Side-chain preferences of a minibinder against ribosome-binding factor A

A phenylalanine on a strand of ribosome-binding factor A from Candidatus Falkowbacteria was the most distinctive residue of the site, touched by several binder side chains at once. The site extended across neighbouring strands to helices on either side. All structures and binding effects described here were computed, and none of the binders was made or assayed.

Target sequence: MSLRTEQFSKLLKRELGEYFLKEIEFPNGCFATITRINVAPDLKYGEVWLSILPEKFVPVALKTISKRIHGFEKKFFKKSSSKFIPKLIFKLDTGESEAEEVERLIAQIQDESNSIK

Starting binder, 94 residues: SVKDLAKFVVHISYIILKELAKRAGPEEVEKLLEILRLIKEIEKEIEKPEIDEKELIRLLKQLVKQVSEEAEDLEEYKGEIEMLSKLVEKAEKQ

Backbone model:
């Protein structure tokens, strides 16, 4: 991912995350947030990964998001230096393998430090 | 439920910890391990036959505090950290 694409993904995640916090109410007992955004290199598409728990709330949470996403797109377009916004594609983040990946990354830092010594 | 909240907090904390680890050098490793230890402790508590909700909330508060301190410069996760803090505070007041 290029530096421009990475910076745009971070901006989009921050702005959409703030919009979720301010403008979207989920049912009691439903926990939902954006975990990451991946924007395509041509900036035409953005994958928005969502954590929604417990799983039974996934359909209603997705409905709630889809009702409100137009308002975000409108606000973000006005703030963006670009004249368009990526088409947003929502995906579920199940959190499988995150623990293993984190442990692997930390171990790599430790191994690099020990190898230098 | 407090269990569902804990699973959610753990999931988001792993994601943030992963981003911290991608940026970290050897000097940050101790702090990353402290966060990981808290996550593991919460995971053990969730798996108990009878969950002590007060202890679970105490651990969640600790985790969110440490994540917030380490991820202060992660602009893209600021909203999620603030949300987690509010959710855990609300659960404590119940």
């Amino acid at each position: 991912m290029s530096l421009r694409t990475e910076q745009f993904s971070k901006l989009l995640k921050r702005e959409l995350g703030e919009y979720f916090l301010k403008e979207i109410e989920f049912p009691n007992g439903c926990f939902a947030t954006i975990t990451r955004i991946n924007v395509a290199p041509d900036l035409k598409y953005g994958e928005v990964w969502l954590s929604i728990l417990p799983e039974k709330f996934v359909p209603v949470a997705l409905k709630t998001i889809s009702k409100r996403i137009h308002g975000f797109e409108k606000k973000f377009f006005k703030k963006s230096s670009s004249k368009f916004i990526p088409k947003l594609i929502f995906k579920l983040d199940t959190g499988e393998s995150e623990a293993e990946e984190v442990e692997r990354l930390i171990a790599q830092i430790q191994d690099e430090s020990n190898s230098i010594k | 439920s407090v269990k569902d909240l804990a699973k959610f907090v753990v999931h988001i904390s792993y994601i943030i910890l992963k981003e911290l680890a991608k940026r970290a050098g050897p000097e940050e490793v101790e702090k990353l391990l402290e966060i990981l230890r808290l996550i593991k402790e919460i995971e053990k508590e969730i798996e108990k036959p009878e969950i002590d909700e007060k202890e679970l909330i105490r651990l969640l508060k600790q985790l969110v505090k440490q994540v917030s301190e380490e991820a202060e410069d992660l602009e893209e996760y600021k909203g999620e950290i603030e949300m987690l803090s509010k959710l855990v505070e609300k659960a404590e007041k119940q």

Binder helix 1 ran from the target's Phe31 past Thr33 and Asp93 to Glu98 and Val102. Helix 2 covered the target's Ile106 and Ile109, and helix 4 lay near its Lys13 and Leu21. Each mutant was compared with the reference, the best design up to that point. Swapped residues always belong to the binder.

Arginine in place of Tyr14, in helix 1, was predicted to be deleterious. The tyrosine had rested on the target's Glu98 and Ala99, whereas arginine reached only Ala99 and formed no salt bridge. The binder's His11 also lost its hydrogen bond to the target's Asp93. A broad ring probably suited this surface better than a flexible, charged chain.

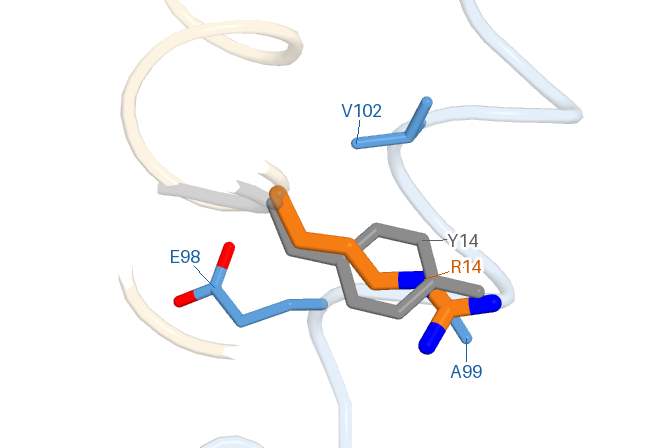
Arginine (orange) in place of Tyr14 (gray), with the target's Glu98, Ala99 and Val102 in blue. Throughout, dashed lines are the polar contacts of just the one model drawn; the text counts only contacts that most of the models share.

Asparagine in place of Glu80, in helix 4, gave a predicted gain. A salt bridge to the target's Lys13 gave way to hydrogen bonds with Lys13, Thr33 and the backbone of Ile34. An amide can donate as well as accept hydrogen bonds, which plausibly let it engage the strand where the carboxylate had not. This mutant became the reference.

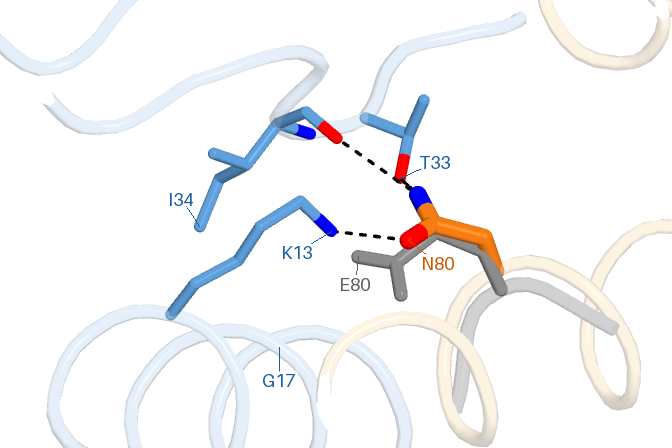
Asparagine in place of Glu80, with the target's Lys13, Gly17, Thr33 and Ile34.

A mutant with asparagine in place of Asp4 in helix 1, and arginine in place of Gly79, lysine in place of Asn80 and glutamate in place of Lys86 in helix 4, was predicted to be neutral. Asn4 preserved the packing on the target's Phe31 and Pro54. Lys80 kept only the bond to the Ile34 backbone, Arg79 reached the target's Leu21 but approached its like-charged Lys22, and Glu86 found no lasting partner. Opposing effects may have cancelled, and the reference was retained.

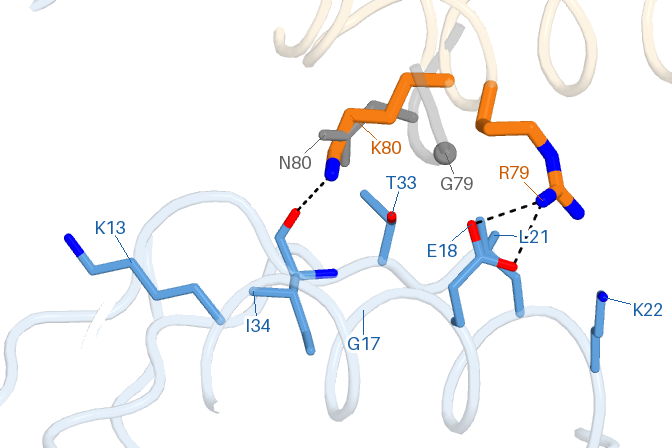
Lysine in place of Asn80 and arginine in place of Gly79, with target residues including Lys13, Leu21, Lys22 and Ile34.

With leucine in place of Asp4, phenylalanine in place of Ile12, isoleucine in place of Leu32 and methionine in place of Leu87, predicted binding was much weaker. The original residues, spread over three helices, had touched the target's Phe31, Pro54, Thr33 and Ile106. The mutant could not be placed reliably on the target, so no particular swap could be blamed.

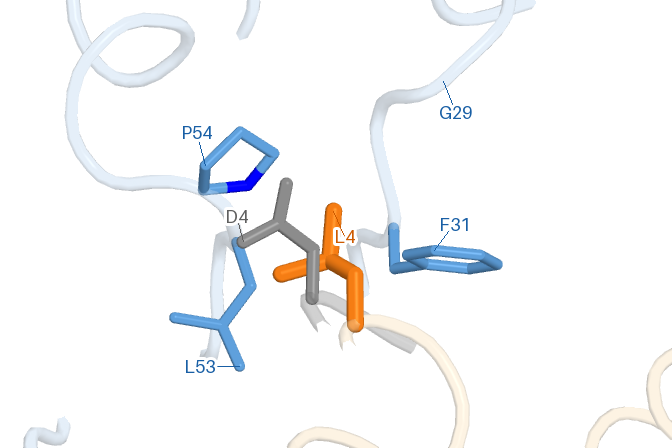
Leucine in place of Asp4, with the target's Gly29, Phe31, Leu53 and Pro54.

Leucine in place of Ala21, in helix 1, left predicted affinity essentially unchanged. The larger side chain added the target's Val102 and Ile106 to the existing contact with Leu105. However, the binder's Lys18, Pro26 and Val29 each gave up a contact along the same target helix, perhaps offsetting the extra packing. The swap was not kept.

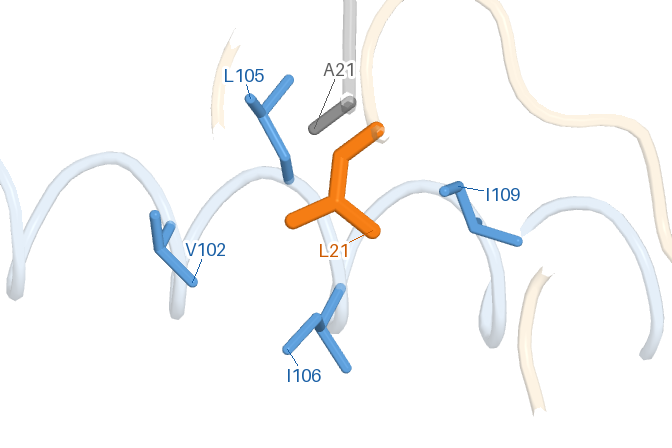
Leucine in place of Ala21, with the target's Val102, Leu105, Ile106 and Ile109.

Methionine in place of Ala21 was expected to reduce affinity. It touched the same target residues as leucine, and the binder's Lys18, Pro26 and Val29 lost the same contacts. The contacts therefore did not explain the difference, although a more flexible chain may cost more to immobilize.

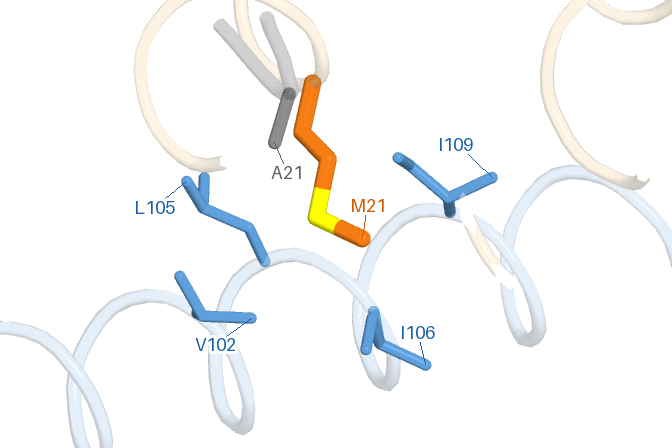
Methionine in place of Ala21, with the target's Val102, Leu105, Ile106 and Ile109.

Leucine in place of Val29, in helix 2, was expected to enhance affinity. Both residues packed against the target's Ile109 and Gln110, and the binder's Leu32 drew back from Ile106, so no new contact accounted for the gain. Leucine may have fitted more closely, and it generally favours a helix more than valine does. The new reference carried Leu29 and Asn80.

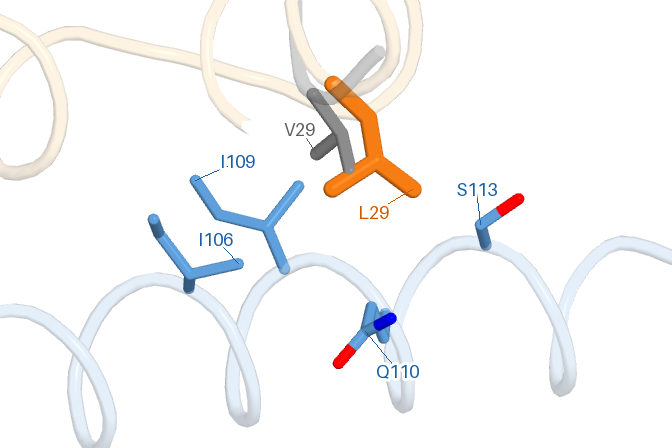
Leucine in place of Val29, with the target's Ile106, Ile109, Gln110 and Ser113.

Asparagine in place of Leu5 and glutamine in place of Arg23 in helix 1, with tyrosine in place of Glu75 and arginine in place of Glu76 in helix 4, produced a large predicted loss. Position 5 lost its packing on the target's Phe31, and the binder's Asp4 left Phe31 and Pro54. Gln23 removed a like-charge approach to the target's Lys10, while positions 75 and 76 kept their contacts. Loosening around Phe31 was one possible cause, and the loss of two acids facing the target's basic Lys10, Lys13 and Arg14 was another.

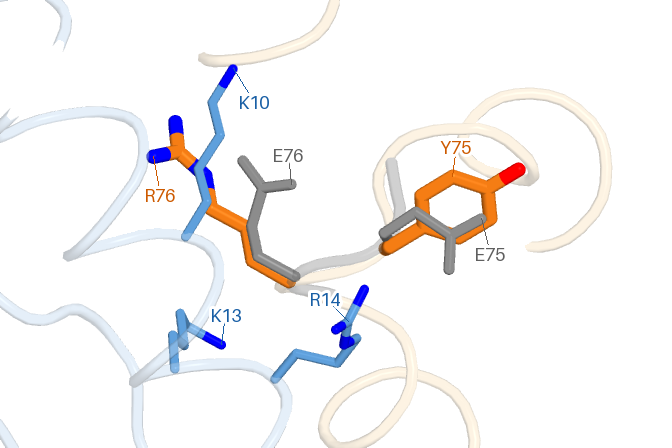
Arginine in place of Glu76 and tyrosine in place of Glu75, with the target's Lys10, Lys13 and Arg14.

Glutamate in place of Ile12 and arginine in place of Tyr14 in helix 1, with lysine in place of Leu32 and tryptophan in place of Leu36 in helix 2, were together predicted to be strongly deleterious. Glu12 stayed on the target's Thr33, Lys32 made no persistent contact, and Trp36 added a hydrogen bond to Glu103. Arginine again touched only Ala99, and the binder's His11 again parted from Asp93. Having been unfavourable alone, the arginine probably contributed.

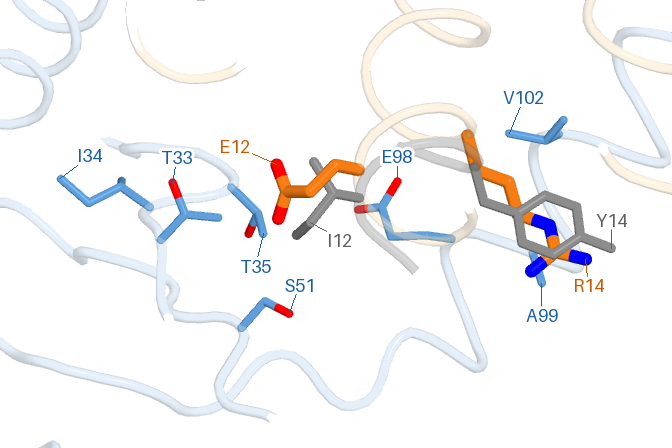
Arginine in place of Tyr14 and glutamate in place of Ile12, with target residues including Thr33, Glu98, Ala99 and Val102.

Alanine in place of Glu82, in helix 4, was predicted to be neutral. The short side chain only grazed the target's Leu21, on which glutamate had packed, and the binder's Met83 shifted from Thr33 to that leucine.

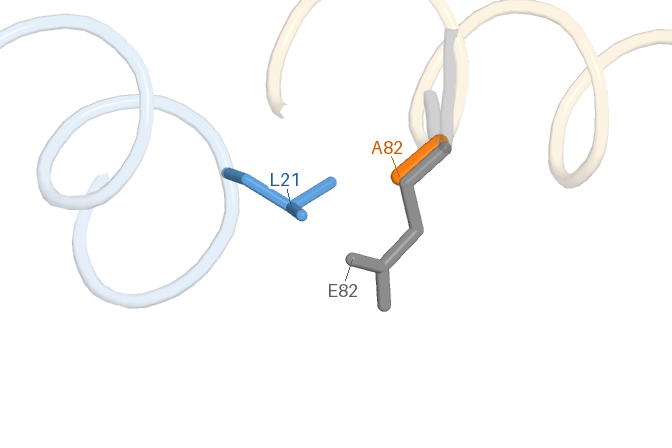
Alanine in place of Glu82, with the target's Leu21.

Lysine in place of Glu82 also made no appreciable difference to predicted binding. It lay against the target's Leu21 as glutamate had, suggesting that charge mattered little here. Neither swap at this position was carried forward.

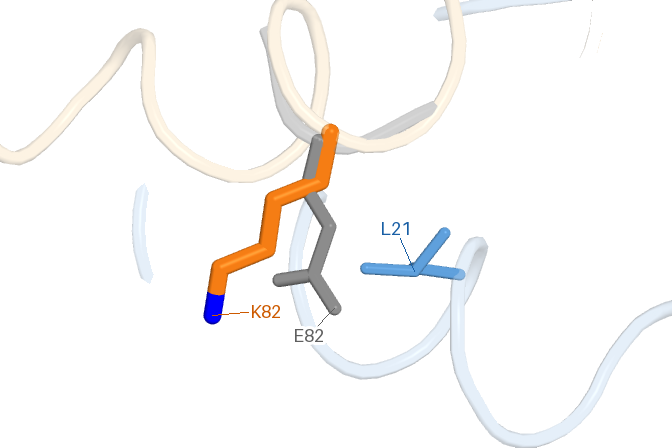
Lysine in place of Glu82, with the target's Leu21.

Leucine in place of Lys18, in helix 1, was expected to reduce affinity sharply. It packed on the target's Glu98, Glu101 and Val102 but could not form the lysine's salt bridge to Glu98. This acidic patch appeared to need a positive partner, for which nonpolar contact was a poor substitute.

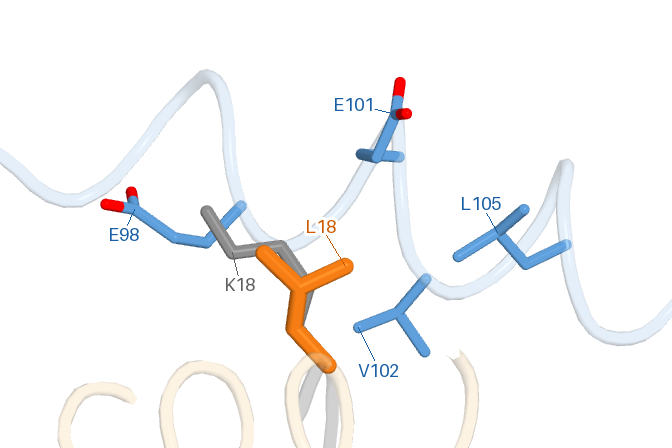
Leucine in place of Lys18, with the target's Glu98, Glu101, Val102 and Leu105.

Combining arginine in place of Lys18, lysine in place of Pro26, glycine in place of Glu76 and leucine in place of Tyr77 made predicted binding far weaker. Arg18 kept the salt bridge to the target's Glu98 but came near its like-charged Arg36. In helix 2, Lys26 lost the proline's contact with the target's Glu112. In helix 4, Gly76 and Leu77 gave up packing on its Lys13, and Gly76 on Lys10 as well. Keeping the salt bridge was thus not enough, although the effect of arginine was not isolated.

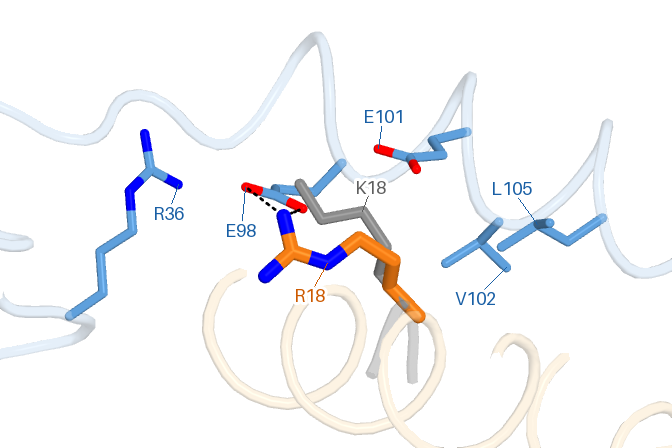
Arginine in place of Lys18, with the target's Arg36, Glu98, Glu101, Val102 and Leu105.

Tyrosine in place of Phe8, in helix 1, caused a large predicted loss. The phenylalanine had nestled among the target's Phe31, Ala32, Thr33, Ser51 and Leu53. Tyrosine lost Ala32 and Ser51, and the binder's His11 lost its bond to Asp93. The pocket probably had little room for the hydroxyl, which made no hydrogen bond to the target.

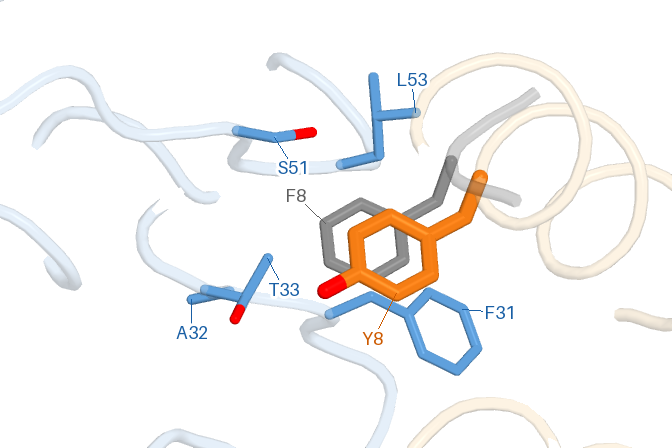
Tyrosine in place of Phe8, with the target's Phe31, Ala32, Thr33, Ser51 and Leu53.

A mutant with methionine in place of Lys7, glutamine in place of Ile12, tyrosine in place of Leu29 and isoleucine in place of Met83 was expected to bind more weakly. Met7, like the lysine, only brushed the target's Leu53. Gln12 gained a hydrogen bond to Ser51, and Tyr29 gained one to Gln110 along with packing on Ile106. Against this, Ile83 loosened its hold on Thr33 and the binder's Leu33 left Ile106. The contacts did not single out a cause.

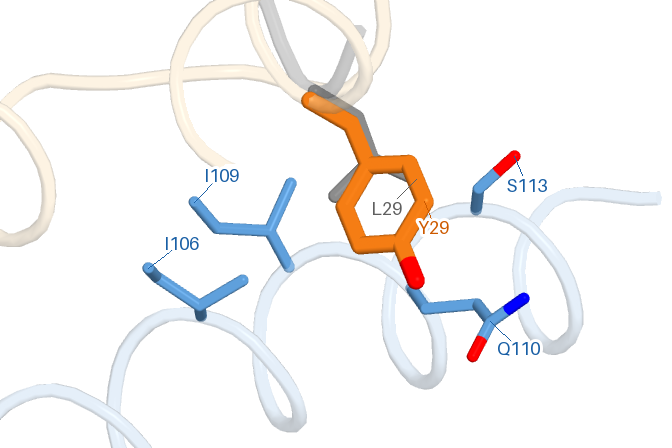
Tyrosine in place of Leu29, with the target's Ile106, Ile109, Gln110 and Ser113.

Valine in place of Ile15 and leucine in place of Ala21 in helix 1, with proline in place of Gly79 and asparagine in place of Met83 in helix 4, were predicted to be beneficial. Val15 kept the target's Thr35 but released Glu98, and the binder's Leu21 again spanned Val102, Leu105 and Ile106. Where glycine had made almost no contact, Pro79 packed on the target's Arg14, Gly17 and Glu18, while position 83 moved from Thr33 to the target's Leu21. Because the leucine had been neutral in an earlier reference, the gain probably involved the other swaps, but none was tried alone. All four were kept.

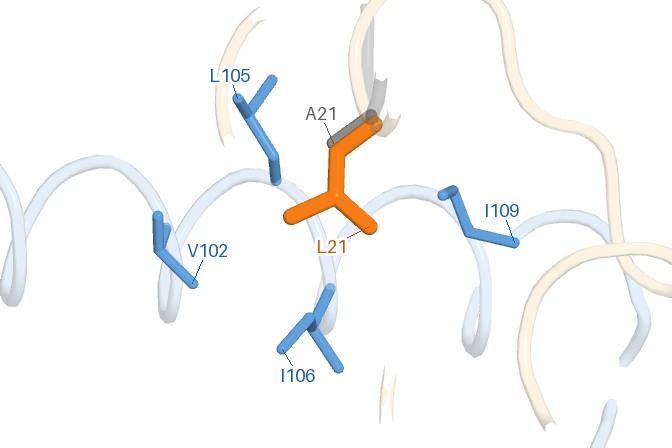
Leucine in place of Ala21, with the target's Val102, Leu105, Ile106 and Ile109.

This last mutant was the best design overall, with a confidently modelled interface and predicted binding far stronger than at the start. It carried Val15, Leu21, Leu29, Pro79, Asn80 and Asn83.

Final binder: SVKDLAKFVVHISYVILKELLKRAGPEELEKLLEILRLIKEIEKEIEKPEIDEKELIRLLKQLVKQVSEEAEDLEEYKPNIENLSKLVEKAEKQ

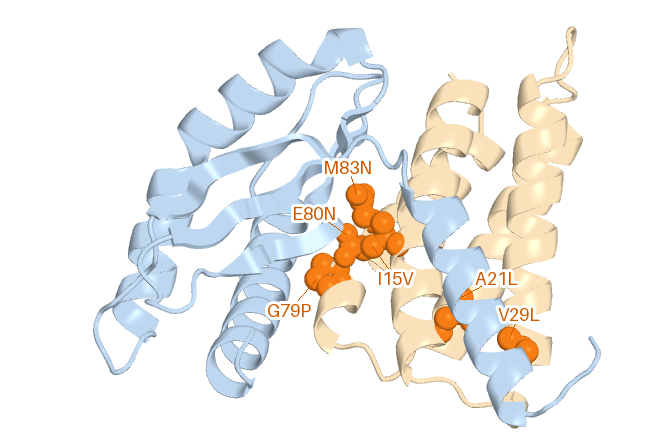
The final complex, with the target in pale blue, the binder in pale orange and side chains that differ from the start as orange spheres.

The predictions favoured a binder with phenylalanine at position 8 in the pocket beside the target's Phe31, flanked by nonpolar Leu5 and Leu87. Along helix 1 they favoured Tyr14 over the target's Glu98 and Ala99, and Lys18 paired with Glu98. The binder's His11 bonded to Asp93 in the best design and lost that bond in several weaker ones. Leucine suited position 29 against the target's Ile109, and a small amide suited position 80 between its Lys13 and the strand. Val15, Leu21, Pro79 and Asn83 were supported only as a set, and position 82 tolerated either charge. The swaps to avoid, on these predictions, were tyrosine at 8, arginine at 14, leucine at 18 and methionine at 21.